# Reshaping a minibinder's interface with a Segatella copri nucleotidyltransferase family protein

The starting design is a 94-residue minibinder that rests its first two helices against a mostly helical surface of a nucleotidyltransferase family protein from Segatella copri. The target sequence may cover just one domain. All structures and binding outcomes here come from computation, and none has been measured.

Target: MLKQQKIFFDFLRFCIGSAKEIPGSLKEVDWKELYAIAKKQCLVGVLSDGIKKLPAEHVRIKKELLQ

Starting design: SSAARISRRTAILPIIGLLRFLRAAPDEDHRDVYAEAVEVQERRFRRAGLISPSVARLLERARERAYREAESGRPDPELDALIEELERLARAAQ

The predicted pose of the binder on its target:
Amino acid sequence: MLKQQKIFFDFLRFCIGSAKEIPGSLKEVDWKELYAIAKKQCLVGVLSDGIKKLPAEHVRIKKELLQ
Amino acid sequence: SSAARISRRTAILPIIGLLRFLRAAPDEDHRDVYAEAVEVQERRFRRAGLISPSVARLLERARERAYREAESGRPDPELDALIEELERLARAAQ
């Protein structure tokens, strides 16, 4: 829980443009947990926009989240 | 499920949620990130025509007060009133 919340916060900084680089901690992300956190915080739209900025290697993760 | 199209109600409610997280921010780093998230969402929705200039001004005032409240630790009853106003506008925008 706390680890994924920290990863969420780092990724949120990328999503809103405060961080220019994709956080290294994202490699340890649980995308289902991240989505749940975003939903509780009303940030699903911001998260979705940020995911669209990710390189192609993250495309499979986007499809998994749509299931 | 496919994402629902953003509406005026849908645009205001997420930003109200961000204001609650800004109010509860535990430190400066969280305050700065959530304040930026409010600005980013407000700008997105204003550019999309989903919130009016008057709603945008209310959101800006609410963001500034929420930041100060979180920084000082002192409750701000006028912020509560601004959030109630924004909630009423969200219902009326359906």

On binder helix 1, Leu18 lies against target Leu43 and Phe21 against target Gln41. Helix 2 supplies the rest. Its His30, Val33 and Tyr34 gather around target Phe9, with Val33 also reaching target Leu12 and Arg13, and Tyr34 hydrogen bonding to target Gln41. Binder Glu36 and Val40 cover target Ile16, Glu36 hydrogen bonds to target Ser18, and the binder's own Gln41 meets target Val46. Salt bridges join binder Asp29 to target Arg13 and binder Arg44 to target Asp49.

Every replacement is in the binder. Each variant is made from and compared with the parent, meaning the best design so far.

## 1. H30E/Y34V

Binder His30 and Tyr34 both touch target Phe9, and the tyrosine also hydrogen bonds to target Gln41. The variant is predicted to bind worse, with no reliable placement on the target. Valine cannot keep that hydrogen bond, and glutamate brings a charge beside an aromatic ring, so either could contribute.

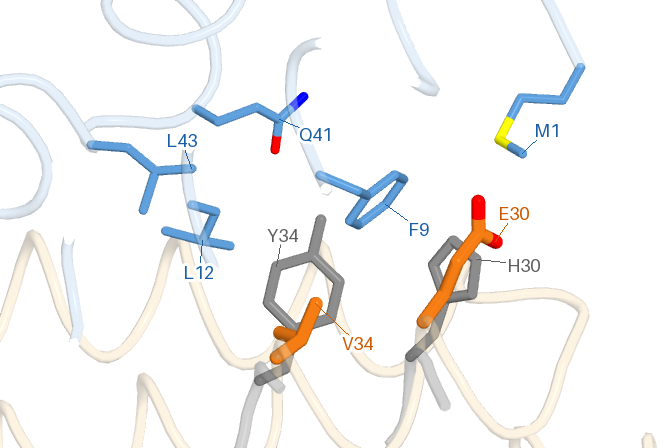
H30E/Y34V near target Phe9, Leu12, Gln41 and Leu43, with old side chains in gray, new ones in orange and target residues in blue. Dashes in these pictures mark polar contacts in a single prediction; the text follows the consensus of the predictions, so the two can differ.

## 2. H30E

This time only binder His30, which lies against target Phe9, is replaced. Binding is again predicted to be weaker, and the pose is uncertain. In this parent, histidine may suit the phenyl ring better than a carboxylate does. Since H30E is harmful alone, variant 1 says little about Y34V.

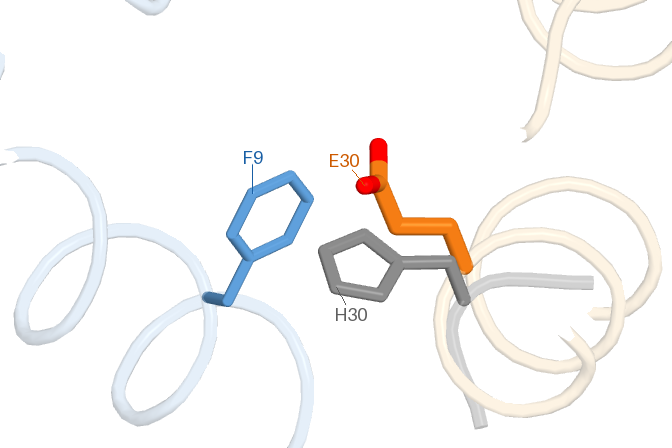
H30E beside target Phe9.

## 3. L18R/R44D

Binder Leu18 contacts target Leu43, while binder Arg44 pairs with target Asp49. Together these replacements are predicted to destabilize the complex. No dependable structure emerges, but there are two plausible costs: arginine puts a charge against a hydrophobic side chain, and aspartate turns a salt bridge into a meeting of like charges.

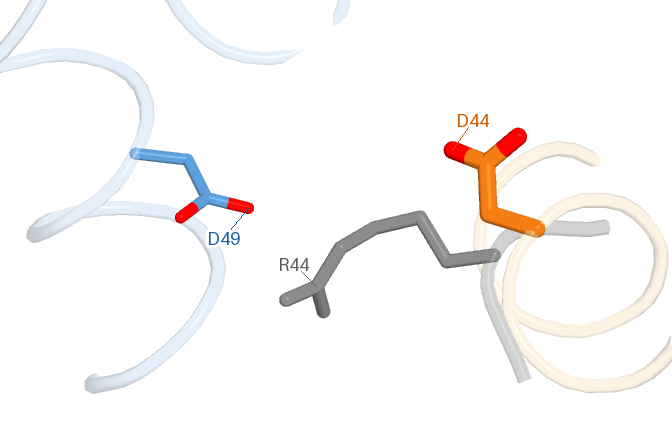
R44D and target Asp49, with the variant laid onto the parent's pose.

## 4. Q41V/R44N

In the parent, binder Gln41 sits against target Val46 and binder Arg44 bridges to target Asp49. The variant is predicted to bind more weakly, and its contacts cannot be assigned. Short, neutral asparagine cannot form the salt bridge, and valine has less reach than glutamine, though their effects cannot be separated here.

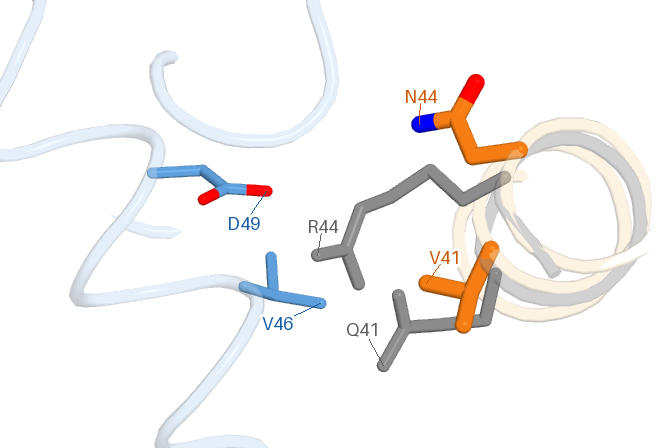
Q41V/R44N with target Val46 and Asp49, the variant superimposed on the parent's pose.

## 5. P14M/L18F

Both helix 1 side chains grow: Pro14 only grazes target Cys42, and Leu18 rests on target Leu43. The combination is predicted to be damaging and gives no trustworthy pose. One possibility is that this stretch of the target leaves little room for extra bulk, even when it is hydrophobic.

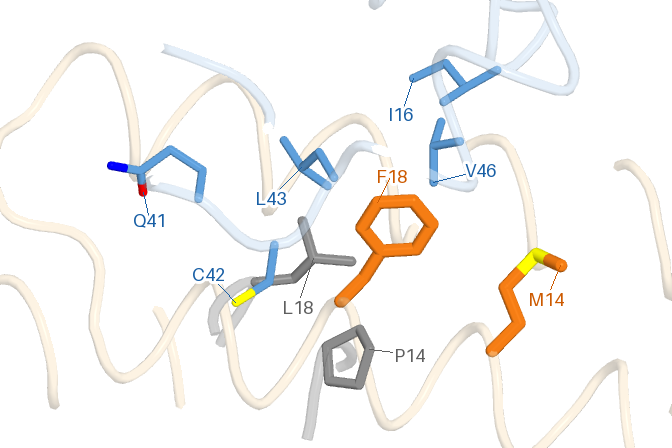
P14M/L18F near target Gln41, Cys42, Leu43 and Val46.

## 6. D29Q/H30M

Binder Asp29 forms a salt bridge with target Arg13, next to the contact between binder His30 and target Phe9. Replacing both is predicted to make binding worse, and the placement is unresolved. The loss of the charge pair, of the histidine ring or of both may be responsible.

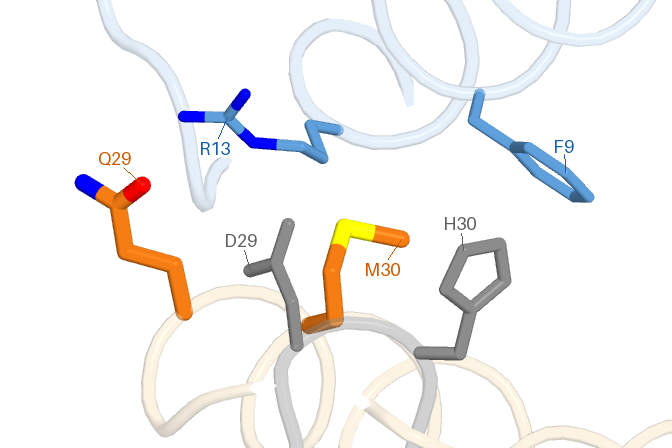
D29Q/H30M with target Phe9 and Arg13.

## 7. L18T/Y34V

Binder Leu18 leans on target Leu43, and binder Tyr34 touches target Phe9 while hydrogen bonding to target Gln41. This variant is predicted to bind far better, and it becomes the parent.

Thr18 keeps the Leu43 contact and adds hydrogen bonds to the backbone of target Gln41 and Cys42. Val34 stays against Phe9. Binder Phe21, itself unchanged, now also reaches target Phe8, Phe9 and Leu43. A reasonable inference is that smaller neighbours let its ring settle into this hydrophobic patch while the threonine hydroxyl anchors helix 1. The credit belongs to the pair, because neither replacement is tested alone.

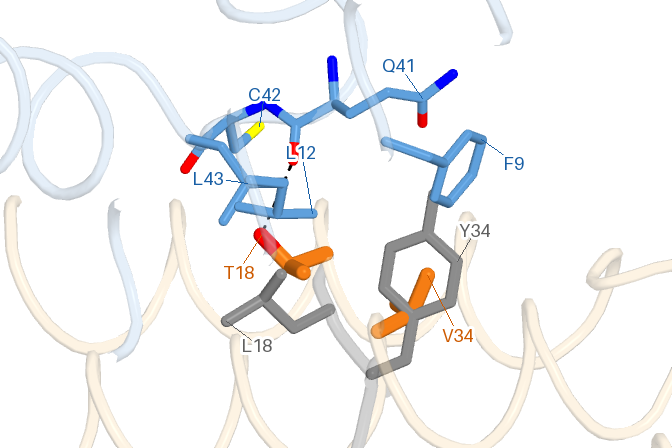
L18T/Y34V among target Phe9, Leu12, Gln41, Cys42 and Leu43.

## 8. F21A/Q41T

In the new parent, binder Phe21 nestles among target Phe8, Phe9, Gln41 and Leu43. Binder Gln41 now hydrogen bonds to the backbone of target Cys42 and touches target Leu43. Shortening both is predicted to destabilize the complex severely, leaving no credible pose. Alanine probably vacates the hydrophobic patch, and threonine may fall short of the backbone.

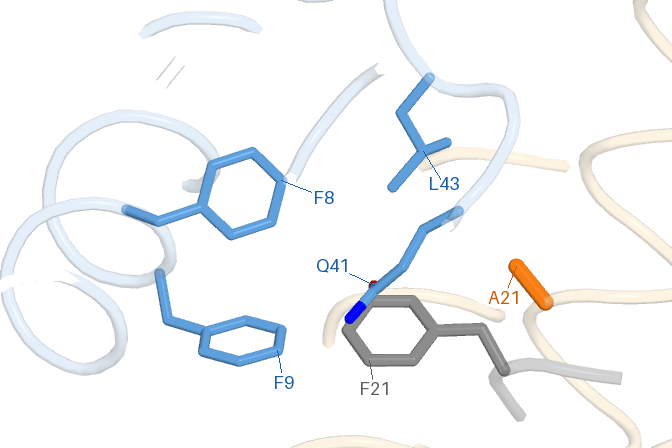
F21A with target Phe8, Phe9, Gln41 and Leu43.

## 9. F21W/V34L

These replacements enlarge binder Phe21, in its hydrophobic patch, and binder Val34, which shares target Phe9 with it. Much weaker binding is predicted. Without a reliable structure the cause is a guess, but two larger side chains may crowd each other and hold the binder away from the target.

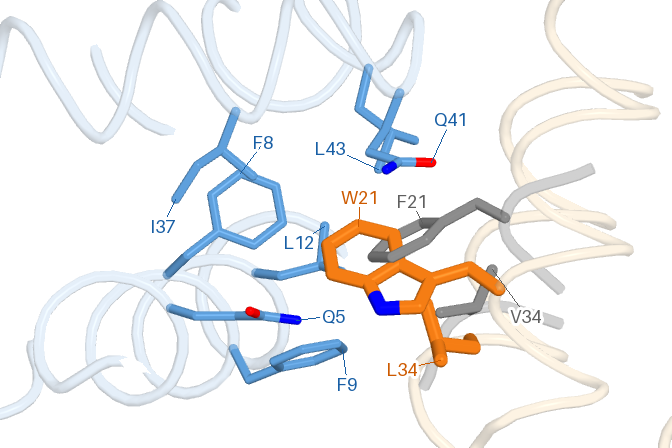
F21W/V34L near target Phe8, Phe9, Leu12, Gln41 and Leu43.

## 10. R5G/V34P

Binder Arg5 is in a loop with no lasting target contact, whereas Val34 lies within helix 2, against target Phe9. The pair is predicted to be very damaging, and the binder finds no definite position. Proline is the likelier cause, since it lacks the amide hydrogen that a helix needs, but an effect of the glycine is not excluded.

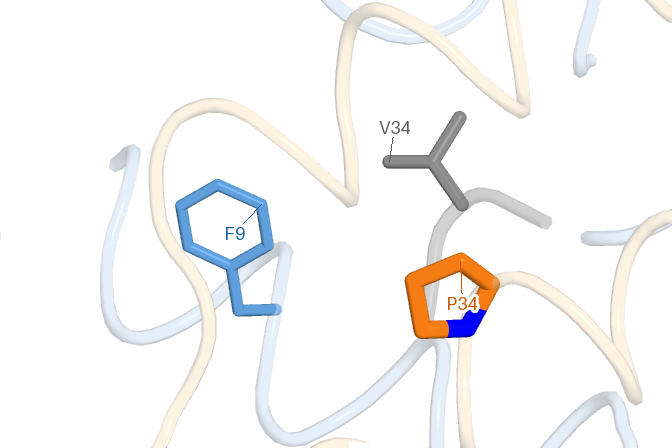
V34P beside target Phe9.

## 11. F21H/E36K

Binder Phe21 contacts target Phe8, Phe9, Gln41 and Leu43, while binder Glu36 touches target Ile16 and hydrogen bonds to target Ser18. The variant is predicted to bind worse.

His21 lies against target Lys40 and Gln41 and hydrogen bonds to the Lys40 backbone, giving up the hydrophobic patch. Lys36 keeps Ile16 but loses Ser18, and binder Ala37 picks up target Leu43. The new contacts apparently do not make up for those lost.

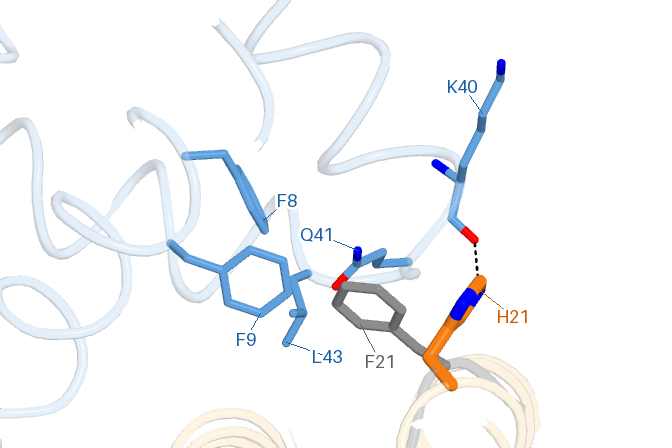
F21H with target Phe8, Phe9, Lys40, Gln41 and Leu43.

## 12. H30E

Binder His30 still rests on target Phe9, now in a parent carrying Thr18 and Val34. Here glutamate is predicted to be tolerated, with binding about the same, and it is not carried forward. Glu30 keeps the Phe9 contact, although binder Gln41 loses touch with target Leu43. The contrast with variant 2 suggests that a better anchored interface depends less on this histidine.

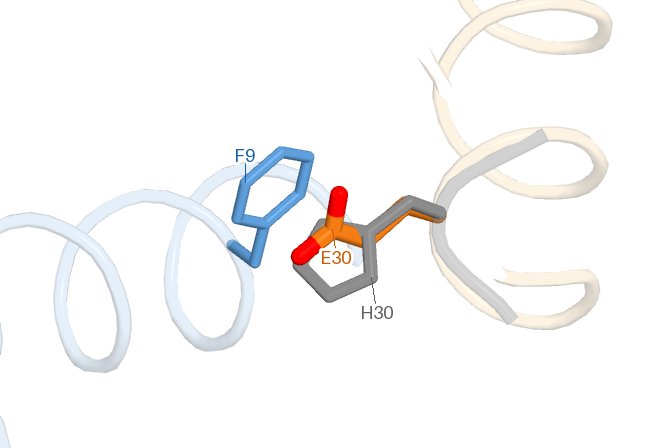
H30E next to target Phe9.

## 13. Q41D

Binder Gln41 hydrogen bonds to the backbone of target Cys42 and lies along target Leu43. With this replacement alone, the design is predicted to bind far more weakly and has no dependable pose. Aspartate is shorter, negatively charged and without a side-chain hydrogen bond donor, so it probably loses the backbone bond while placing a charge near the leucine.

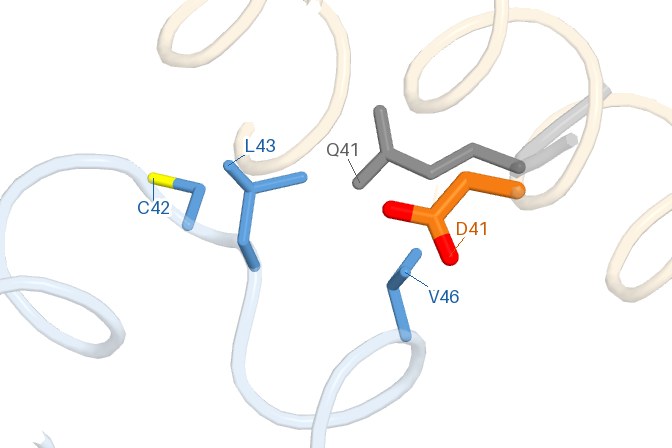
Q41D near target Cys42, Leu43 and Val46.

## 14. F21M

Only binder Phe21 changes, from its seat among target Phe8, Phe9, Gln41 and Leu43. Methionine is predicted to destabilize the complex greatly, and its contacts are undetermined. Hydrophobicity alone seems insufficient: a flat, rigid ring probably fits against the target's phenylalanines in a way that a flexible chain cannot.

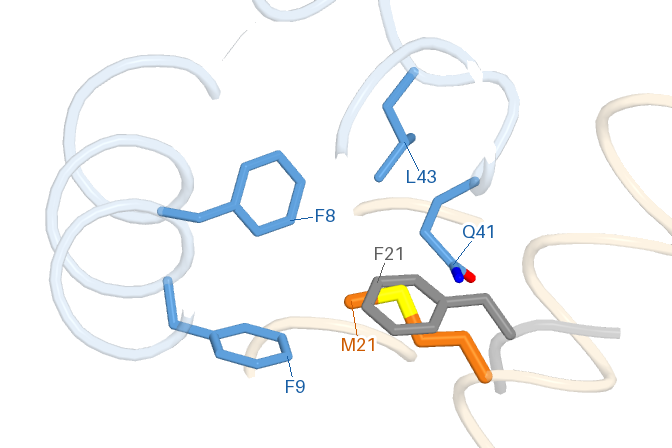
F21M with target Phe8, Phe9, Gln41 and Leu43.

## 15. H30I/A37I

Binder His30 touches target Phe9, and the methyl group of binder Ala37 meets target Leu12. The variant is predicted to bind much worse and cannot be placed with confidence. Because position 30 accepts glutamate in this parent, suspicion falls more on position 37, where isoleucine may wedge the helices apart. Neither isoleucine is tested separately.

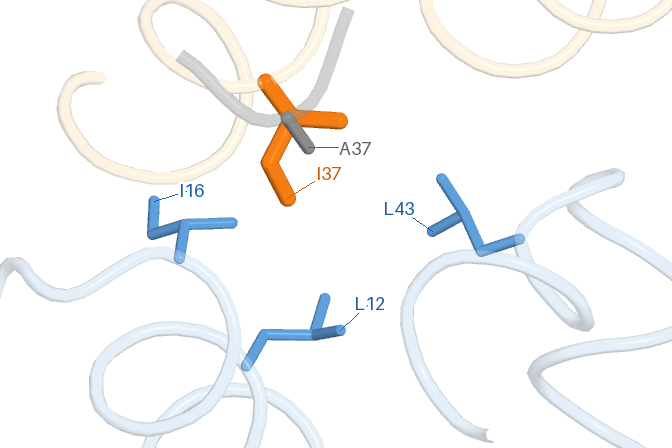
A37I near target Leu12, Ile16 and Leu43.

## 16. R44K

Binder Arg44 lies over target Gly45 and forms a salt bridge with target Asp49. Predicted binding is essentially unchanged, so the parent keeps arginine. Lys44 preserves the salt bridge without the Gly45 contact, and binder Gln41 shifts from target Leu43 to Val46. The positive charge appears to matter more than the group that carries it.

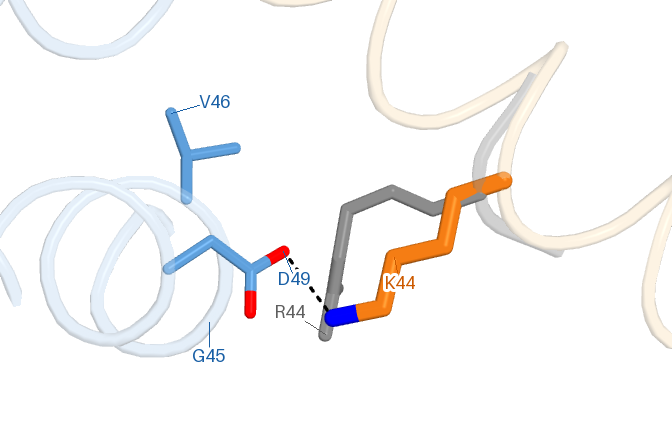
R44K with target Gly45, Val46 and Asp49.

## 17. T18L/A37L

Binder Thr18, which bonds to the backbone of target Gln41 and Cys42 and touches Leu43, returns to leucine. Binder Ala37, against target Leu12, becomes leucine too. The combination is predicted to be highly damaging, with no settled pose. Leucine cannot make threonine's side-chain hydrogen bonds, and bulk at position 37 may obstruct close approach, as suspected in variant 15.

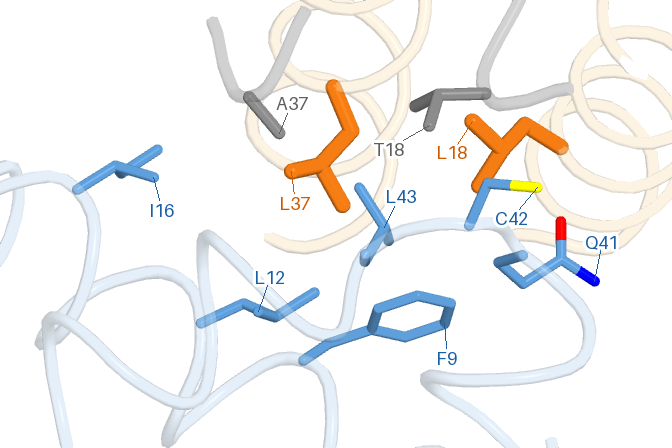
T18L/A37L among target Leu12, Ile16, Gln41, Cys42 and Leu43.

## 18. P14A/F21Y

Binder Pro14 just brushes target Cys42, and binder Phe21 occupies the patch of target Phe8, Phe9, Gln41 and Leu43. The variant is predicted to bind about as well as the parent, which stays in place.

Ala14 remains marginal, and Tyr21 keeps the ring's partners except Phe9. Binder Val34 also loses Phe9, binder Glu36 loses its bond to target Ser18, and binder Gln41 gains target Val46. Retaining a six-membered aromatic ring probably explains the tolerance.

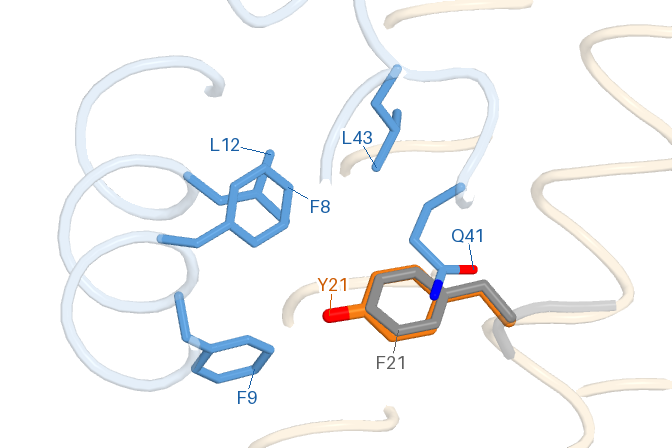
F21Y with target Phe8, Phe9, Leu12, Gln41 and Leu43.

## 19. P14E

Binder Pro14, in helix 1, makes only glancing contact with target Cys42. The variant is predicted to bind more tightly and becomes the parent. Glu14 rests against Cys42, with no salt bridge or hydrogen bond to the target evident. Its reach may help, but the contacts explain the gain only partly: methionine is also long, and fared worse alongside L18F in the starting design.

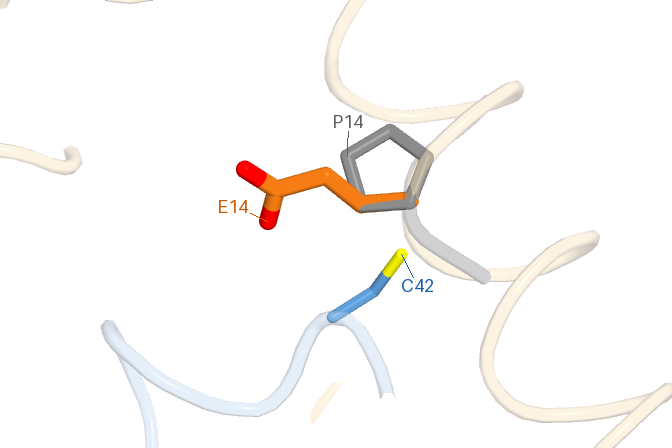
P14E beside target Cys42.

## The final design and what the predictions favor

The best design overall carries P14E/T18's parent changes L18T/Y34V, giving P14E/L18T/Y34V relative to the start. It is predicted to bind far better than the starting design, and its interface is modelled with confidence.

Final design: SSAARISRRTAILEIIGTLRFLRAAPDEDHRDVVAEAVEVQERRFRRAGLISPSVARLLERARERAYREAESGRPDPELDALIEELERLARAAQ

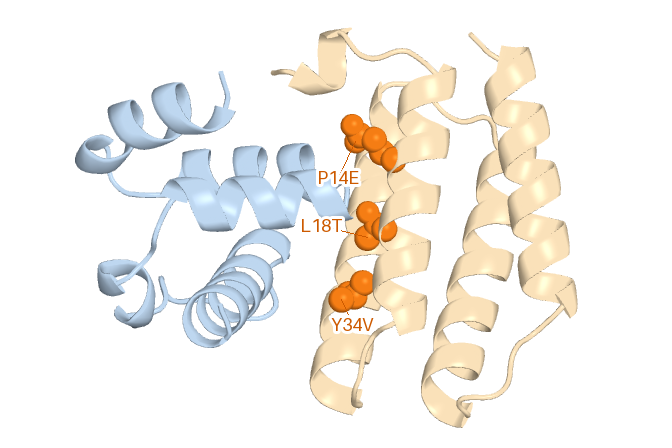
The whole final complex, with the target in pale blue, the binder in pale orange and side chains that differ from the start as orange spheres.

The predictions favor a phenyl-type ring at binder position 21, set against target Phe8, Phe9, Gln41 and Leu43. Phenylalanine fits, and tyrosine is tolerated alongside P14A. Methionine is strongly disfavored, and the paired variants containing alanine, histidine or tryptophan all lose ground. Near the ring, the preferred combination is compact Thr18 and Val34.

Polar contacts with the target backbone around Cys42 also appear central. They call for neutral hydrogen bonding side chains of suitable length: threonine at binder position 18 and glutamine at 41. Nearby, glutamate is favored over proline at 14.

Along binder helix 2, the modelled interface keeps Ala37 small against target Leu12 and a positive residue at 44, arginine or lysine, opposite target Asp49. Binder Val33, Glu36 and Val40 cover the target from Phe9 to Ser18, though none is varied alone. Position 30 accepts glutamate once Thr18 and Val34 are present.

The clearest things to avoid in the binder are losing the ring at 21 and placing aspartate at 41. On the less direct evidence of paired replacements, the predictions also discourage bulky residues at 18 or 37, proline at 34 and loss of the positive charge at 44.